# Shaping a minibinder against MoaD

The target is the molybdopterin synthase subunit MoaD from Thermosipho: MKVNFIGGIRYLIGIKELEVNFGNLDDIFKEISKKIGKTLNFIIDKENNKTFVVLKENGKELRFSVVIHNNGENILKKEQLEDGDLSIIMPVGGG

The starting binder has 73 residues: DIYALFLNFVRLLEDFMGVKLSEEDMNIVRRRARRISEAARNPHGVSRREIERRENKLFEFIMKRLKAAKAAQ

Here is the predicted structure of the unmutated complex.
Amino acid sequence: MKVNFIGGIRYLIGIKELEVNFGNLDDIFKEISKKIGKTLNFIIDKENNKTFVVLKENGKELRFSVVIHNNGENILKKEQLEDGDLSIIMPVGGG
Amino acid sequence: DIYALFLNFVRLLEDFMGVKLSEEDMNIVRRRARRISEAARNPHGVSRREIERRENKLFEFIMKRLKAAKAAQ
Repeated sequence: MKVNFIGGIRYLIGIKELEVNFGNLDDIFKEISKKIGKTLNFIIDKENNKTFVVLKENGKELRFSVVIHNNGENILKKEQLEDGDLSIIMPVGGG
Repeated sequence: DIYALFLNFVRLLEDFMGVKLSEEDMNIVRRRARRISEAARNPHGVSRREIERRENKLFEFIMKRLKAAKAAQ
């Protein structure tokens, strides 16, 4: 599974993409964290239809809003992930 | 609003990294973010791909200047 980082997030973590084993979102984020050497978590706020990522580094924590797509479809509208692409998008150009 | 998103991005990073951009660098960010926002609202002026390119260049500038400010501490 290819993970793409789009917008400001790719400059925060220092990479634009990486390959992970297909799995659930928790396993994907654990594998991302292992590969980038920093803890990257996610939070889904279904009540407000919002997704966040949380980056932890050197005892500091940064939480910011994202949109996560799987094969071009917002994960909040999906029952389960499909193998292929996962895009983690920090929405700057989207207004 | 692209302008507000860039200003928020800087604020979040300043807090996270424990540094502040100089006022000179911050004025550059404001000016460039405003120009990108204006260009994005003009459907006949600039392509979506070009807007994304300008956004990416501004992200690179912000990171470069924040890292330089951190190194100077």

The site on the target is largely nonpolar. It includes a helix bearing G8, Y11 and L12, a strand surface around L55, E57, K60 and L62, and a tail leading from M90 through V92 into the terminal glycines. The binder faces it with helices 1 and 3.

Every structure and outcome here is computed, and none is measured. Each mutant is compared with the template, the best design so far.

## 1. What happens with I to G at position 2 and F to H at position 59?

Predicted binding is about unchanged, and the template stays. Binder position 2 loses target V92 and only grazes G93. Binder H59 keeps target G8 and V92 but gives up G7 and Y11. A flat ring may stand in tolerably for phenylalanine here, and binder I2 seems dispensable.

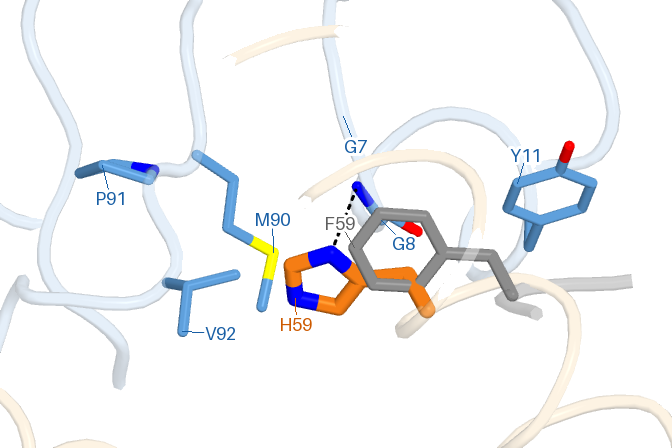
F to H at position 59 near target G7, G8, Y11 and V92, with the old side chain gray, the new one orange and target residues blue. In every panel, a dashed line is a polar contact in that particular model; the text follows the consensus of the predictions, so the two can differ.

## 2. How does L to F at position 5 fare?

Predicted binding is greatly improved. Leucine on helix 1 touches only target V92, whereas phenylalanine also reaches M90. The broader ring probably covers more of this greasy patch. Elsewhere, binder N56 meets target Y11 and binder M63 meets target L12. This mutant becomes the template.

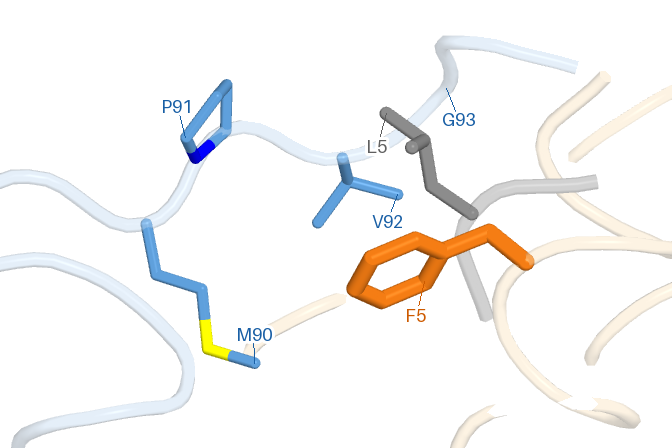
L to F at position 5, beside target M90, P91, V92 and G93.

## 3. What does F to M at position 16 do?

It is predicted to be very harmful, so F16 stays. Methionine retains target L55, E57 and L62 but loses K60 and E61. A flexible chain apparently covers these strands less well than a ring, and a new salt bridge from binder D15 to target K60 does not compensate.

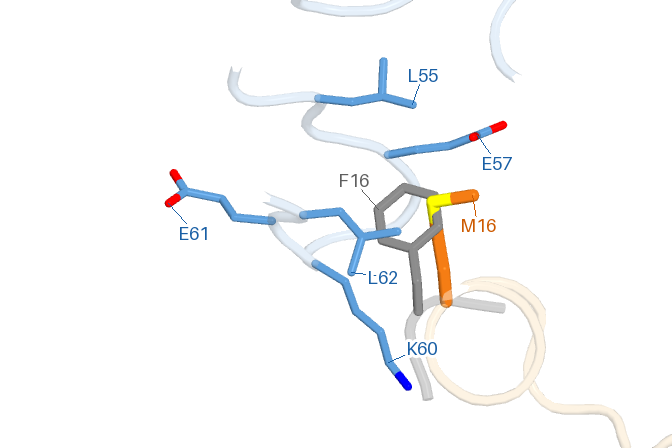
F to M at position 16, with target L55, E57, K60, E61 and L62.

## 4. What about F to I at position 6, E to L at 55 and N to D at 56?

Predicted binding is sharply reduced, and the mutant is set aside. Binder position 6 loses target V92, while position 55 keeps it. Binder position 56 trades target Y11 for a salt bridge with R10. Lost packing may outweigh the new charge pair, but no single replacement can be blamed.

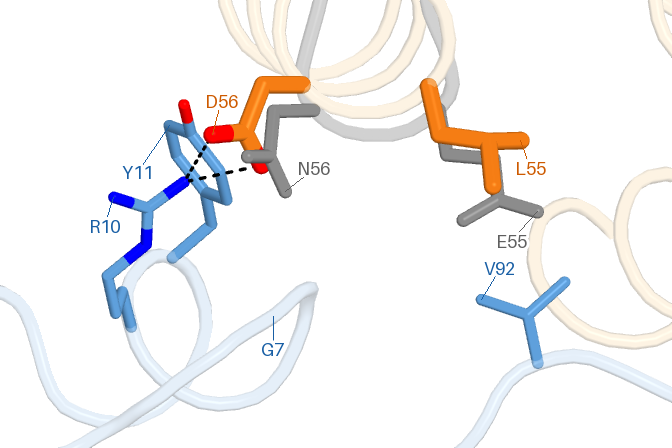
N to D at position 56 and E to L at 55, with target G7, R10, Y11 and V92.

## 5. What follows from L to G at position 12 and K to R at 67?

The pair is predicted to be helpful, and both enter the template. Binder position 12 only brushes target L62, before and after. Binder K67 has no stable partner, but arginine hydrogen bonds to the backbone of target Y11 and L12. Its long reach and guanidinium group suit backbone carbonyls, a plausible explanation, although neither replacement is tested alone.

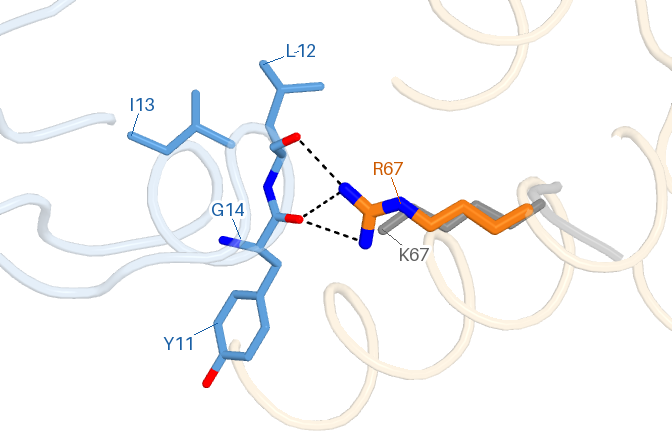
K to R at position 67, beside target Y11, L12, I13 and G14.

## 6. What is the effect of F to V at position 59?

Predicted binding is reduced, so F59 remains. Valine holds target G8, Y11 and M90 but misses G7 and V92. The short, branched side chain seems unable to span the same surface, and a new hydrogen bond from binder N56 to the target G8 backbone does not make up the difference.

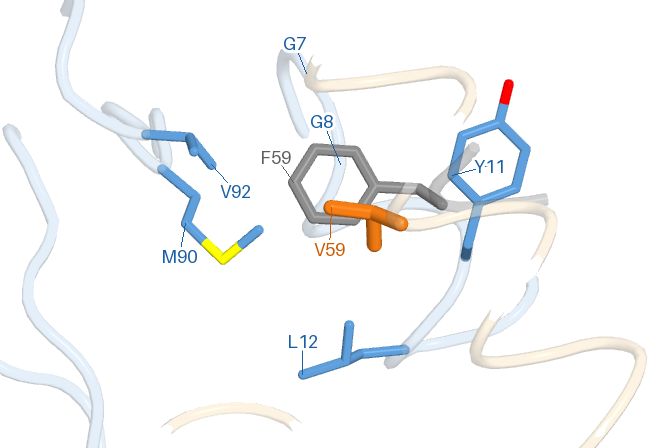
F to V at position 59, with target G7, G8, Y11, M90 and V92.

## 7. How does F to M at position 9 compare?

It is predicted to be harmful and is not kept. Both side chains touch target M90, so the local contacts explain little. Binder F59 does lose target G7 and V92, suggesting that the ring at position 9 supports neighboring packing.

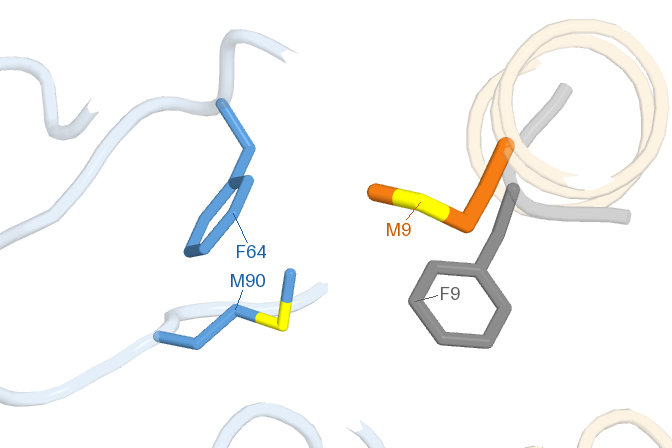
F to M at position 9, near target F64 and M90.

## 8. And F to G at position 9?

Predicted binding is greatly reduced, and the template stands. Glycine loses target M90, while binder L13 parts from target L12 and L62. Removing the side chain probably leaves a hollow, and glycine may also loosen helix 1.

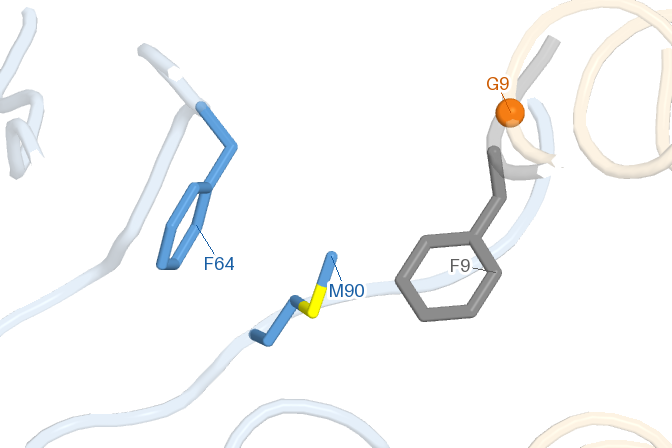
F to G at position 9, near target F64 and M90.

## 9. What comes of F to W at position 5 and M to V at 63?

Together they are predicted to be very harmful, and neither is kept. Binder W5 adds target M90 to the V92 and G93 that F5 touches in this template. Binder V63 keeps target Y11 but loses L12. An oversized ring or a shortened reach could be responsible; this mutant cannot separate them.

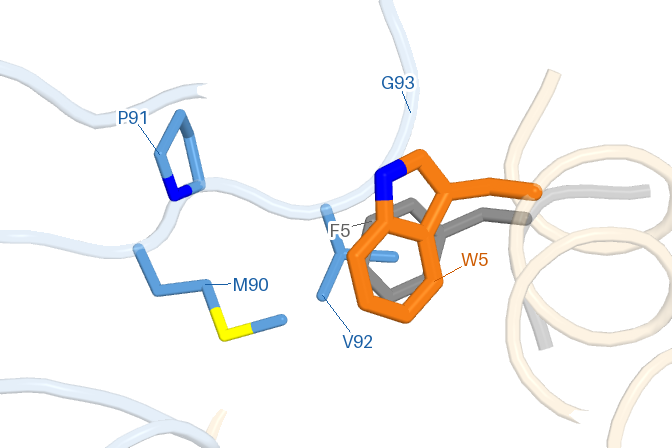
F to W at position 5, beside target M90, P91, V92 and G93.

## 10. What happens with I to V at position 2, F to T at 59 and R to A at 67?

Predicted binding is strongly reduced, so the template holds. Binder V2 loses target V92. Binder T59 merely skims V92 and leaves target G7, G8, Y11 and M90, while A67 cannot make arginine's hydrogen bonds. Helix 3 probably suffers from losing packing and polar anchoring together.

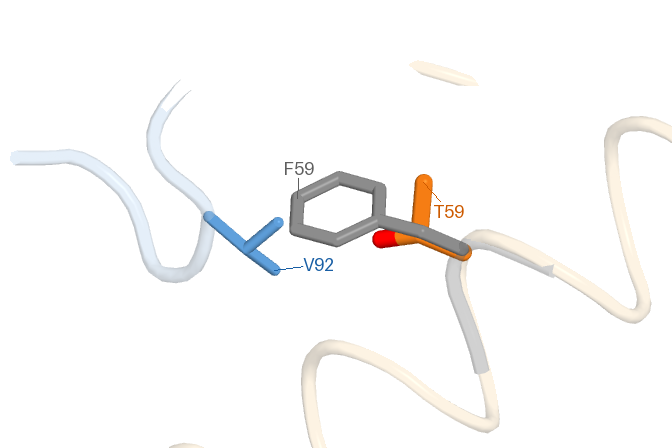
F to T at position 59 near target V92, with the old binder laid onto the new pose.

## 11. How do F to I at position 5 and N to F at 56 fare?

They are predicted to be very harmful and are dropped. Binder I5 loses target V92 and only grazes G93 and G94. Binder F56 keeps target Y11 and adds G7, but binder I2 and L13 lose their contacts. The gains on helix 3 appear too small to offset a poorly seated helix 1.

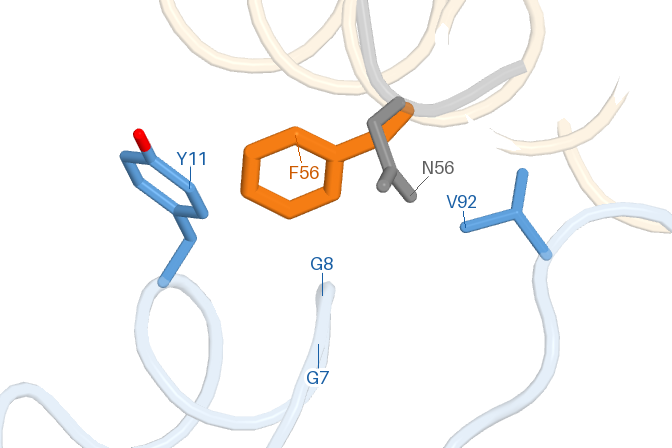
N to F at position 56 near target G7, G8, Y11 and V92, with the old binder laid onto the new pose.

## 12. What about L to V at position 13, M to L at 17 and E to Q at 55?

Predicted binding is improved, and all three join the template. Binder V13 keeps target L12 but releases L62. Binder position 17 still has no stable contact, and position 55 still rests on target V92. Binder F9 gains target L12. The smaller valine may let that ring settle, or neutral glutamine may better suit a nonpolar neighbor, but the contacts give no clear explanation.

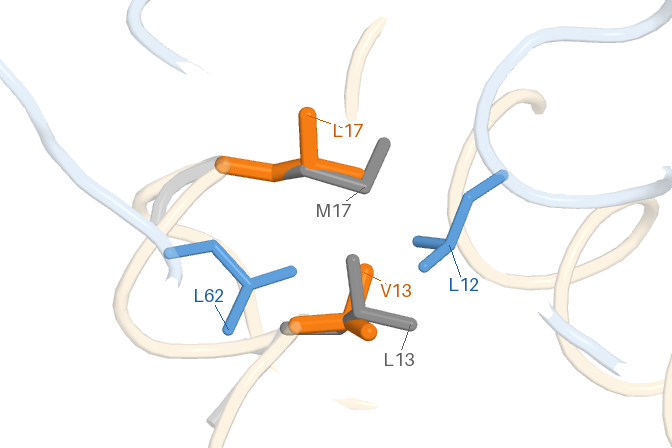
L to V at position 13 and M to L at 17, with target L12 and L62.

## 13. What does M to V at position 63 do alone?

It is predicted to be harmless but brings no clear gain, so M63 stays. Valine touches target Y11 and L12, as methionine does. Binder R67 loses its hydrogen bond to target Y11, pairs with E57 and nears the like-charged K38. This tolerance points toward tryptophan as the problem in mutant 9, though the templates differ.

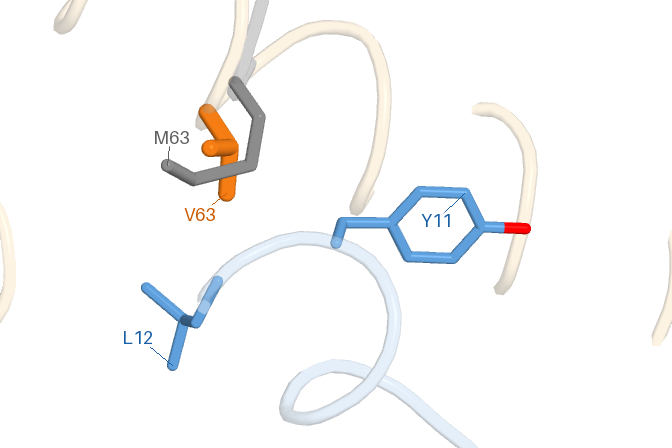
M to V at position 63, beside target Y11 and L12.

## 14. What is the effect of F to I at position 9?

Predicted binding is greatly reduced, and F9 is retained. Phenylalanine lies against target L12 and M90, whereas isoleucine scarcely reaches M90. Binder F5 also loses target M90 and V92. Being hydrophobic seems insufficient here without the appropriate length and shape.

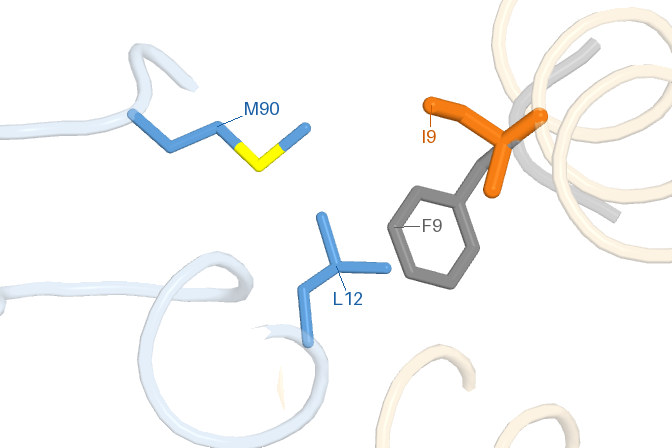
F to I at position 9, with target L12 and M90.

## 15. What follows from F to Y at position 9, V to F at 13 and E to Y at 60?

The combination is predicted to be very harmful and is discarded. Binder Y9 keeps target M90 but loses L12, binder F13 adds target L62, and binder Y60 stays on target Y11. These modest shifts hardly explain so large a drop. A buried hydroxyl or crowding between the rings at positions 9 and 13 may contribute.

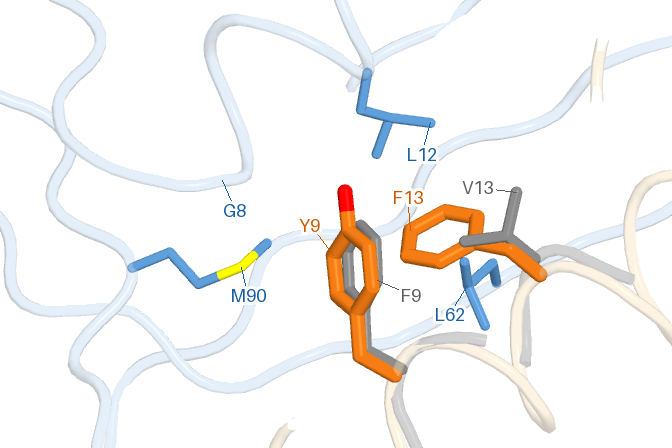
F to Y at position 9 and V to F at 13, with target G8, L12, L62 and M90.

## 16. How do F to V at position 5, F to L at 16 and E to V at 60 compare?

Predicted binding is much reduced, and none is carried forward. Binder V5 keeps target V92 but loses M90, and binder L16 loses target L55 and K56. Binder V60 still touches target Y11. Shrinking both rings is the likely cause, in line with mutants 2 and 3.

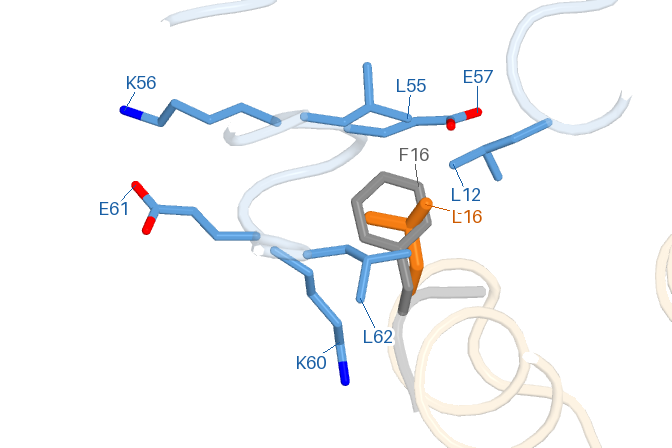
F to L at position 16, with target L55, K56, E57, K60, E61 and L62.

## What does this target want from a binder?

The best design is mutant 12, with predicted binding greatly improved over the start. It carries the new residues F5, G12, V13, L17, Q55 and R67.

Its sequence is: DIYAFFLNFVRGVEDFLGVKLSEEDMNIVRRRARRISEAARNPHGVSRREIERRQNKLFEFIMKRLRAAKAAQ

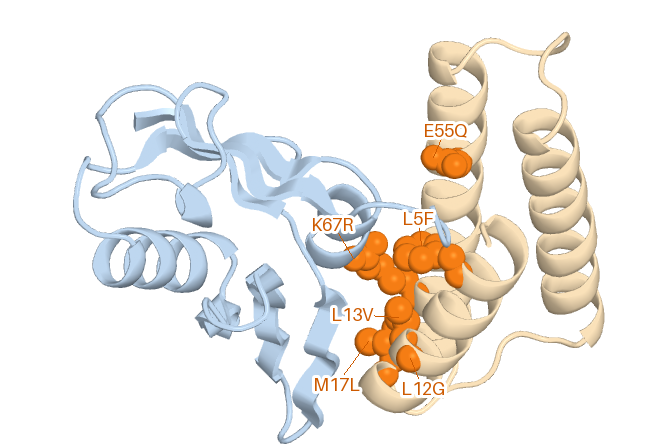
The final complex, with the target pale blue, the binder pale orange and side chains that differ from the start as orange spheres.

The predictions favor a row of phenylalanines on binder helix 1: F5 against target M90 and V92, F9 against target L12 and M90, and F16 across the strand surface around target L55 and L62. Each preference is supported by a single replacement.

On helix 3, they favor a flat ring at position 59, between the target's G8 and V92, and a nonpolar side chain at 63, where methionine and valine both serve. Arginine at 67, reaching the backbone of target Y11 and L12, is favored alongside binder G12. Binder V13, L17 and Q55 are likewise supported only as a group.

The predictions argue against aliphatic substitutes for the rings at positions 5, 9, 16 and 59. They also urge caution with extra bulk, since the combinations containing W5, or Y9 with F13, fare poorly even though those residues still touch the target.